# Designing a minibinder against cytidine deaminase

Our target is cytidine deaminase.

Target sequence: MKQQLKEELTLTAIQAAQVAYAPYSRFQVGAALLSKSGVTYQGVNVENASYGLTICAERSAIFSAISDGQRQFELIAVASPGGVAPCGACRQVLHEFAPDIQVLLIDTSGEKQVSELSLGMLLPHAFSGSDKD

Starting binder sequence: GKRMKAFFDLFFRILKRQFAAIKLSAERRLRVGVARRGPGKKKEIEKEVKAAAKRRRKRAIKQTFEVVLQHFLENQ

Here is the predicted structure of the unmutated complex.
């Protein structure tokens, strides 16, 4: 069921966050990305001393999925302290492959509060490669 | 009992999806590795890919058990 998938991805994102590389901020983020083929890909933030080179968990996850040949995605869960929404760059990268993907934001502080929204709500003016429409 | 069944149902559902990802990655690594190194290296590449997949599965089992256990302890 759909709710079971959300529970599964939530715990997968929390698990992934445990191996994030965030020595500079100590802000550990994990992502779990579900392909429409039913496969789950994990990503974590990977910080760099030059902060512009930092790769977010969401991009880590989708890059792994694309590398395995996946192209269609249904759901992404992102676990962080405070349940922080994806940054603009991550929203744009997700939009390239799944403009209507459902996003779960999991607050890992306290009781694991979960918020749901669609990517379209986060990025209403995204550039699309389908400019011909 | 029912708690233990619910625990392992969730545990195996999560693990099944992660194992599917590991399998697809292993299949891709074999195909790409043979294309790059030649068909004469296929057996060696299979051994390397299988070893890596085994390590990833072992890690997934441990990490999934830990997170599911914590989930059930917090939501008694």

Every structure and outcome here is a computational prediction, judged at the binding interface, and none is a measurement.

## L10I and R17H

We begin with L10I and R17H in the binder's first helix, and predicted affinity is lower. One substitution shifts a hydrophobic branch, and the other replaces a long cation with a mostly neutral ring. Neither the start nor this variant docks reliably, so contacts cannot tell us why. The start remains the current lead.

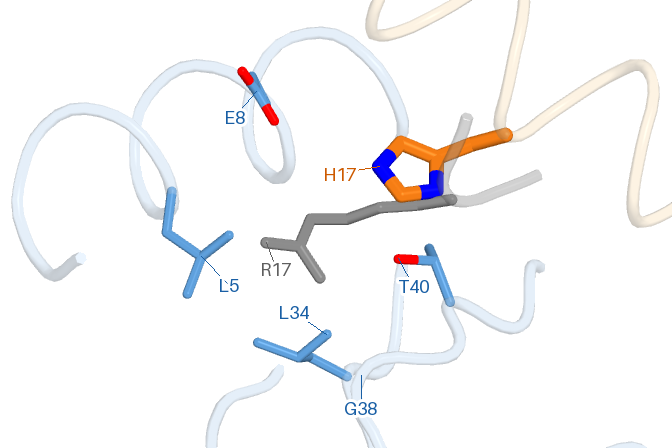
R17H near target L5, E8, L34, G38 and T40, with the old side chain gray, the new one orange and target residues blue. In every panel, a dashed line is a polar contact in that particular model; some don't hold up in repeat predictions, and the text doesn't count them.

## L24Y

Farther along that helix, L24Y trades leucine for an aromatic ring with a hydroxyl. The variant is inferior by the score. With its placement on the target still uncertain, we have no structural explanation, and leucine stays.

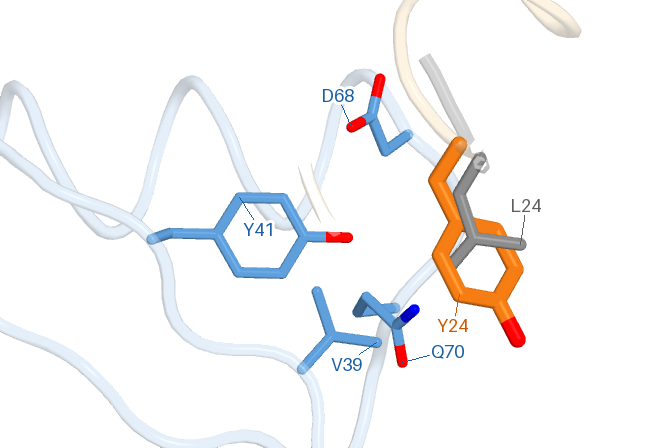
L24Y with target V39, Y41, D68 and Q70.

## I14Y

With I14Y, also in the first helix, predicted affinity is lower. Tyrosine is bulkier and more polar than isoleucine, but without a trustworthy complex we cannot blame either property. We keep the start.

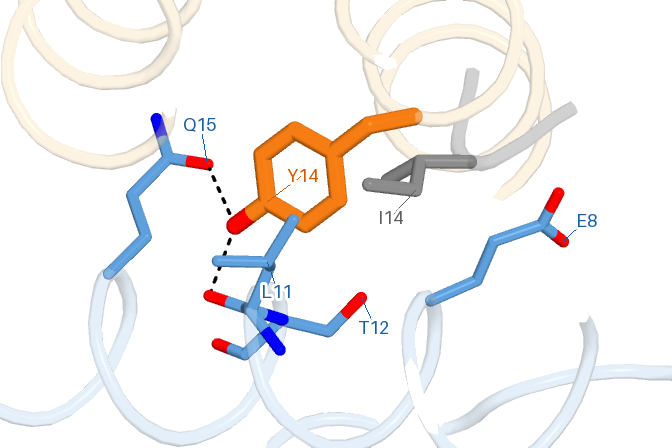
I14Y beside target E8, L11, T12 and Q15.

## R28Y

Next, R28Y removes a positive charge from the same helix, and the result is inferior by the score. The docking remains too uncertain to say what arginine contributes, and the substitution is dropped.

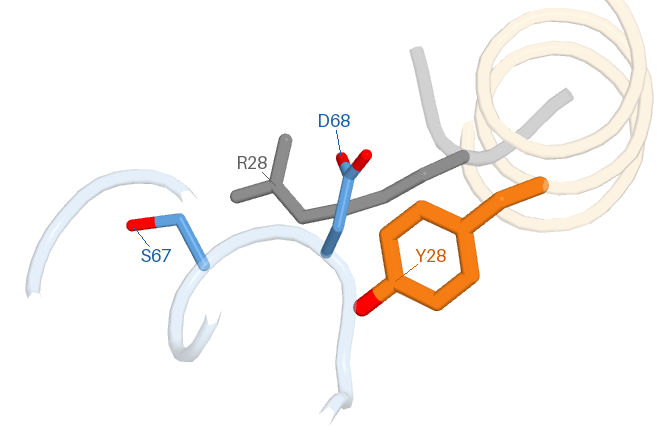
R28Y near target S67 and D68.

## R17E and E74D

R17E reverses a charge in the first helix, while E74D shortens an acidic side chain in the second. Predicted affinity is lower for the pair. Again there are no dependable contacts to read, and the start holds its place.

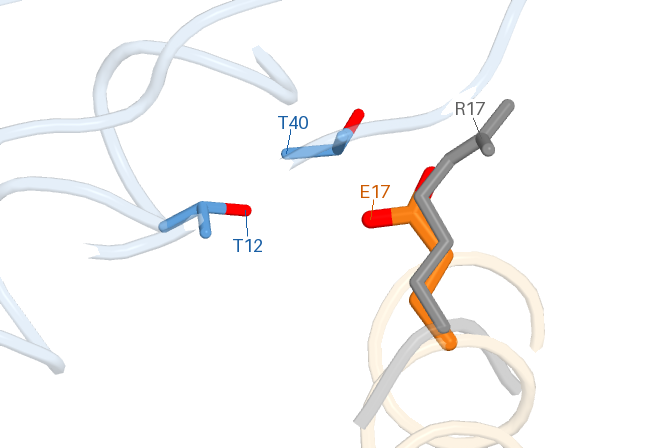
R17E with target T12 and T40, the old binder laid onto the new pose.

## F11L and A20G

Now F11L and A20G make two side chains in the first helix smaller. Predicted affinity is much higher, and the binder gains a well-defined position on the target.

Yet binder L11 makes no consistent contact, and G20 only grazes target V39. Removing bulk may let the helix settle against the target, though the contacts do not establish this, and we cannot divide the credit. This variant becomes the current lead.

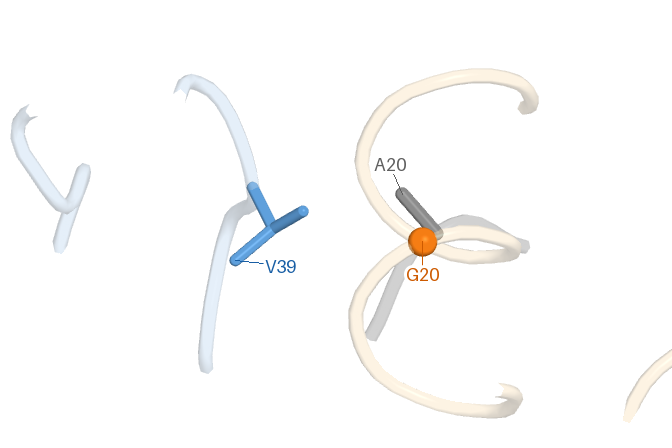
A20G next to target V39.

## A21W and Q63A

Combining A21W in the first helix with Q63A in the second gives a variant that is far inferior by the score. In the current lead, A21 rests against target Y41, and Q63 both packs against and hydrogen-bonds to target Q15.

The variant no longer docks reliably. Tryptophan may overcrowd a snug site, and alanine cannot make glutamine's side-chain hydrogen bond. Either could matter, and we keep neither.

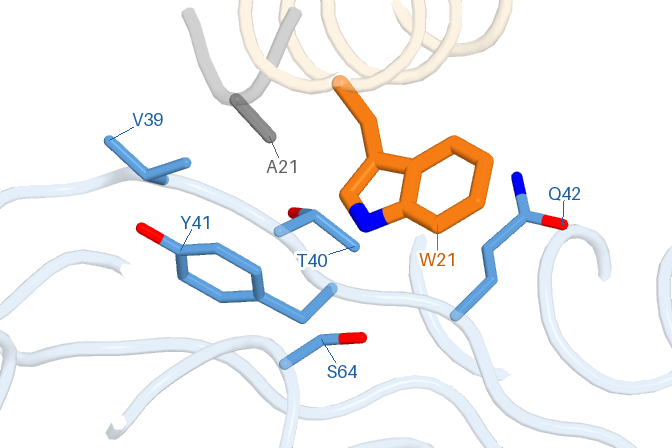
A21W among target V39, T40, Y41, Q42 and S64.

## R36L and V67P

With R36L in the first helix and V67P in the second, predicted affinity is much lower. R36 has no regular partner on the target, whereas V67 nestles against L11, I14 and Q15 of a target helix.

Proline lacks the backbone hydrogen a helix needs, so it is a plausible reason that the binder's placement becomes uncertain. We cannot exclude R36L, however, and both are discarded.

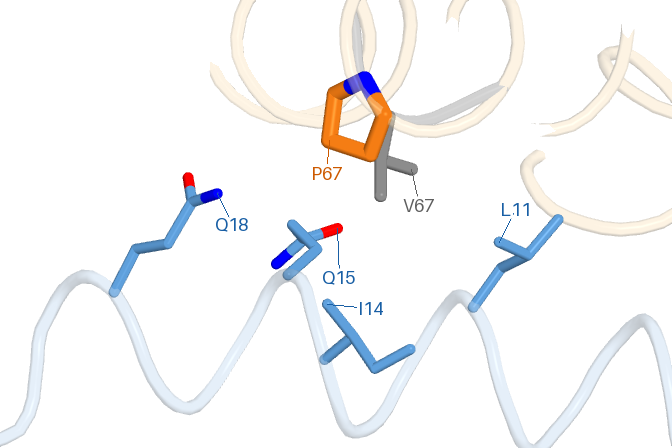
V67P facing target L11, I14, Q15 and Q18.

## L24Y on the F11L/A20G background

We return to L24Y, and this time predicted affinity is higher. Leucine contacts only target V39, while tyrosine reaches S37, V39 and D68. Next door, binder S25 gains a hydrogen bond involving the backbone with target D68.

A broad ring with a polar tip seems suited to this mixed surface. Notice that the same substitution hurts the starting design, so its value apparently depends on the rest of the binder. We carry Y24 forward in the current lead.

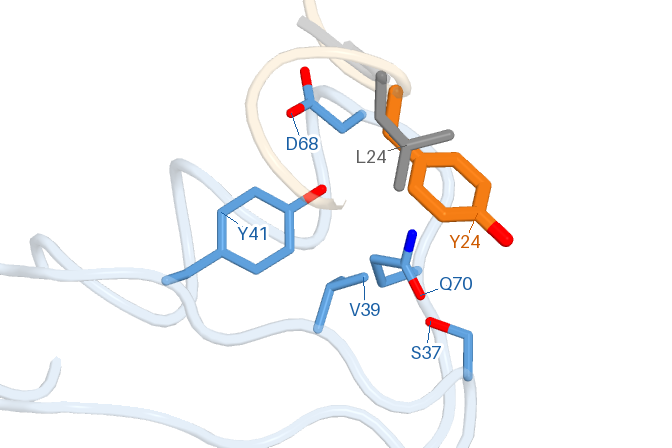
L24Y with target S37, V39, Y41, D68 and Q70.

## A6E

A6E adds a negative charge early in the first helix, and predicted affinity is essentially unchanged. Neither alanine nor glutamate makes a lasting contact with the target, which probably explains the indifference. Alanine stays.

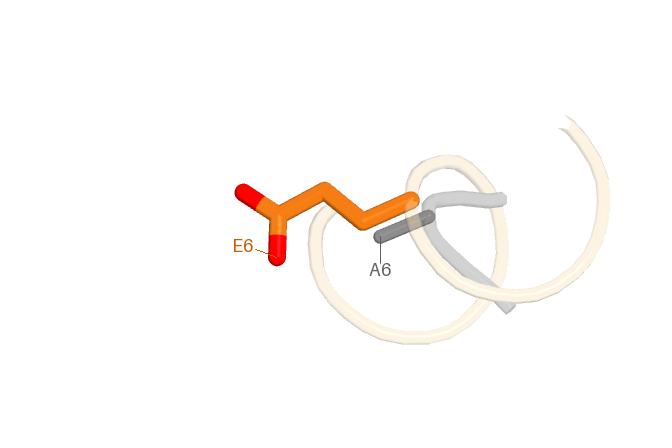
A6E, with no target residue close enough to draw.

## A21N and E74D

Take A21N together with E74D, and the variant is far inferior by the score. In the current lead, A21 fits against V39 and Y41 on a target strand, and E74 forms a salt bridge with K112 in a target loop.

We lose any reliable docking. Asparagine brings a larger, polar group to a hydrophobic contact, and aspartate keeps the charge but shortens its reach. Both are possible causes, and both are set aside.

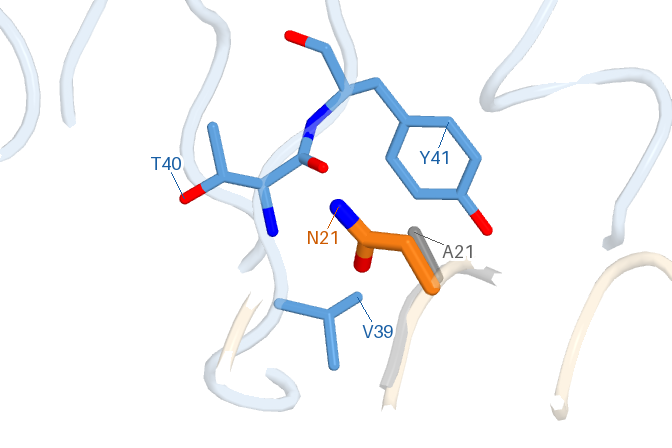
A21N near target V39, T40 and Y41, the variant laid onto the earlier design's pose.

## Y24P

Predicted affinity is much lower with Y24P alone. Tyrosine spans target S37, V39 and D68, but with proline the binder has no well-defined placement. The likely cost is twofold: the ring's packing disappears, and the helix is disturbed where it meets the target. We retain tyrosine.

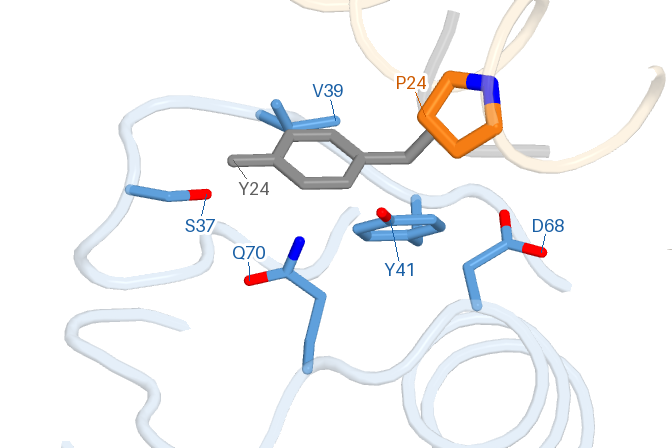
Y24P beside target S37, V39, Y41, D68 and Q70.

## R13Q and G20Q

Two glutamines enter the first helix through R13Q and G20Q, leaving the design far inferior by the score. R13 in the current lead lies against target Q4 and E8 and forms salt bridges with E7 and E8, while G20 just brushes target V39.

The modelled complex becomes unreliable. Neutral glutamine cannot replace those salt bridges, and at position 20 it may need more room than there is. We cannot separate these effects, and we reject the pair.

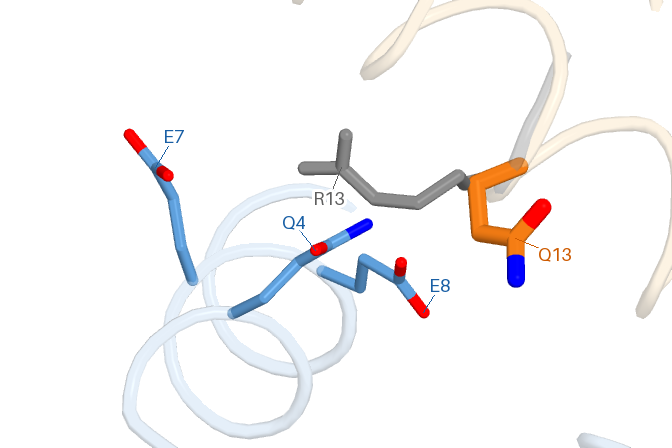
R13Q near target Q4, E7 and E8.

## V67L

V67L adds a single carbon in the second helix, and predicted affinity is much lower. Valine touches target L11, I14 and Q15, whereas leucine keeps L11 and Q15 but loses I14. Across the interface, binder Q18 also loses its hydrogen bond to target Q42.

Both side chains are hydrophobic, so shape is the likely issue: the longer leucine may nudge the binder out of position. Valine stays.

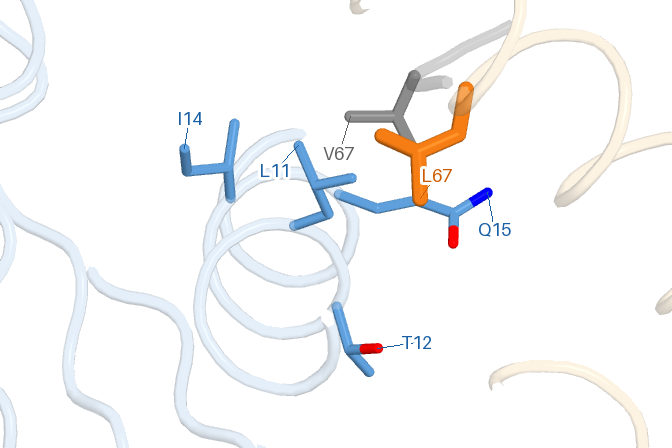
V67L against target L11, T12, I14 and Q15.

## V68L

One position along, V68L is inferior by the score. Locally it looks attractive, since valine only skims target L11 and leucine packs against it. But binder R13 loses its salt bridge to target E7, and binder V67 loses contact with target I14. The added bulk seems to buy one contact at the expense of the wider fit, so the current lead stands.

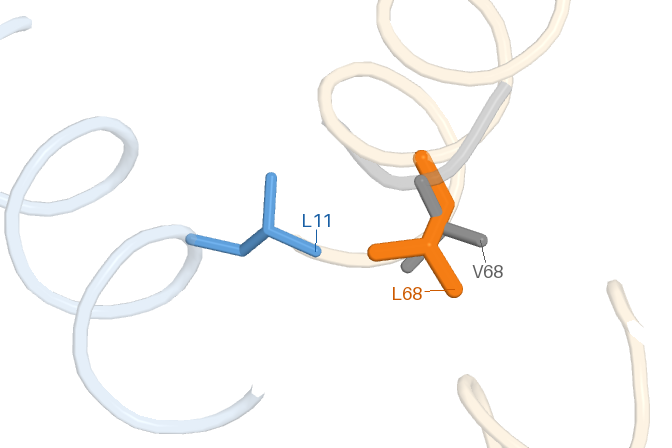
V68L next to target L11.

## Q18L and A52R

With Q18L in the first helix and A52R in the second, predicted affinity is higher. Q18 hydrogen-bonds to target Q42, and leucine replaces that bond with packing against T40 and Q42. Even polar residues have carbon surfaces that a leucine can cover.

Position 52 makes no persistent contact before or after, so Q18L is the likelier contributor, though it is not tested alone. The gain comes despite binder R13 losing its contact with target Q4 and its salt bridge to E7. Both substitutions join the current lead.

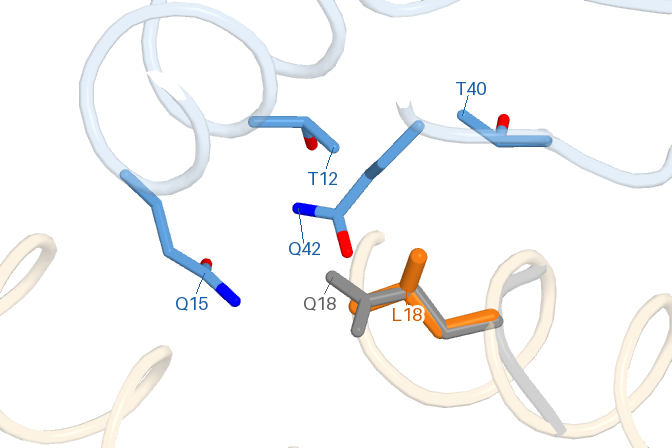
Q18L with target T12, Q15, T40 and Q42.

## A6E on the Q18L/A52R background

Here is A6E again, and the variant is about level by the score. Position 6 still does not engage the target with either side chain, so we leave it as alanine.

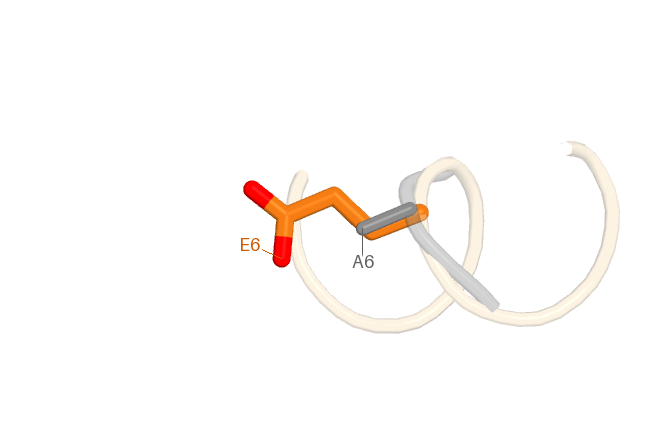
A6E, with no target residue within drawing range.

## Y24R and E74S

Pairing Y24R with E74S makes predicted affinity much lower. Tyrosine in the current lead packs against target V39 and D68, while arginine makes only glancing contact with V39, Y41, D68 and Q70. Despite its charge, it forms no salt bridge with D68.

Serine at 74 gives up the salt bridge to target K112. Binder A21 also loses target V39, and binder S25 its hydrogen bond to D68. Both helices appear to loosen their hold, and neither substitution is kept.

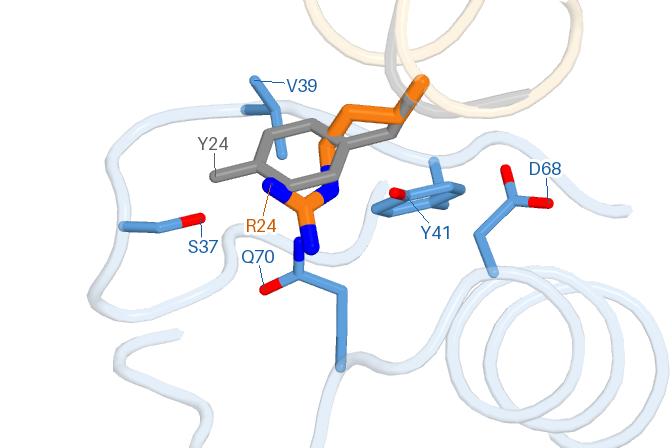
Y24R among target S37, V39, Y41, D68 and Q70.

## L18A and Y24R

L18A with Y24R is far inferior by the score. The pair replaces two side chains that pack against the target's strand, L18 at T40 and Q42, and Y24 at V39, with Y24 also reaching D68.

No dependable docking remains. Alanine may be too short and arginine a poor stand-in for a flat ring, but neither is isolated here. The current lead is unchanged.

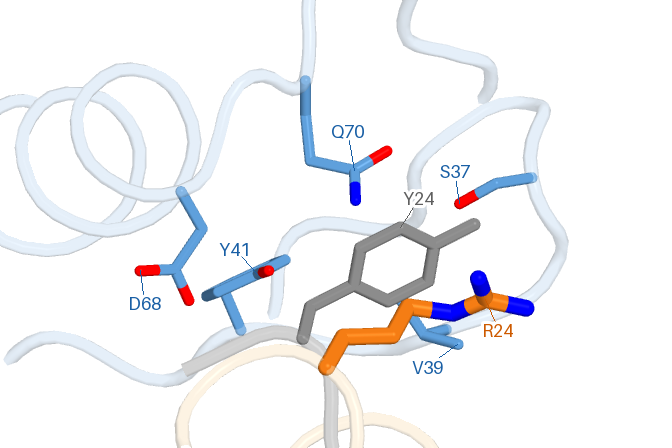
Y24R near target S37, V39, Y41, D68 and Q70, the variant laid onto the earlier design's pose.

## What this target wants from a binder

The best design carries F11L, Q18L, A20G, L24Y and A52R. Its predicted affinity is much higher than the start's, and its interface is modelled with confidence.

Final binder sequence: GKRMKAFFDLLFRILKRLFGAIKYSAERRLRVGVARRGPGKKKEIEKEVKARAKRRRKRAIKQTFEVVLQHFLENQ

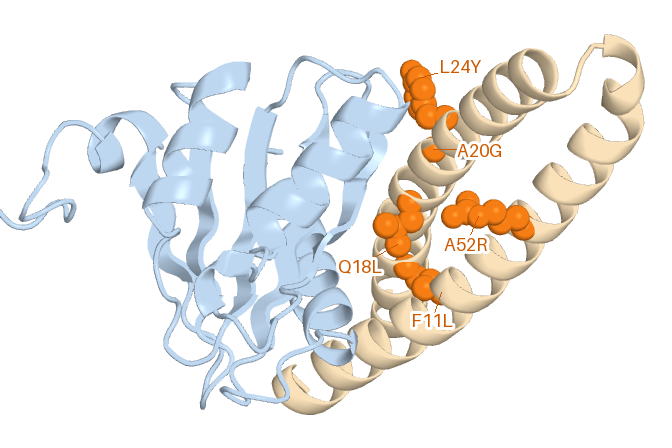
The final complex, with the target pale blue, the binder pale orange and side chains that differ from the start as orange spheres.

The predictions favor a first helix that fits closely along the target's V39 to Q42 strand: leucine at 18, small residues at 20 and 21, and tyrosine at 24 bridging to target D68. Binder L10 and I14 add hydrophobic packing around target E8 and L11.

Positive side chains meet the target's acidic ones. Binder R13 packs against target E8, and R28 forms a salt bridge with D68. Binder R17 forms one with E8, packs against L34 and V39, and hydrogen-bonds to the backbone at G38 and T40.

On the second helix, the predictions favor compact valines at 67 and 68, near target L11. Around them, binder Q63 and T64 hydrogen-bond to target Q15, H71 hydrogen-bonds to target E7, and E74 pairs with target K112. These polar roles come from the modelled contacts, without single substitutions to confirm them.

The clearest things to avoid are proline at 24 and leucine at 67 or 68. Paired substitutions also caution against larger residues at 20 or 21, arginine at 24, proline at 67, and shortening L18 or E74. Above all, the predictions favor side chains that add contact while preserving the overall fit of both helices.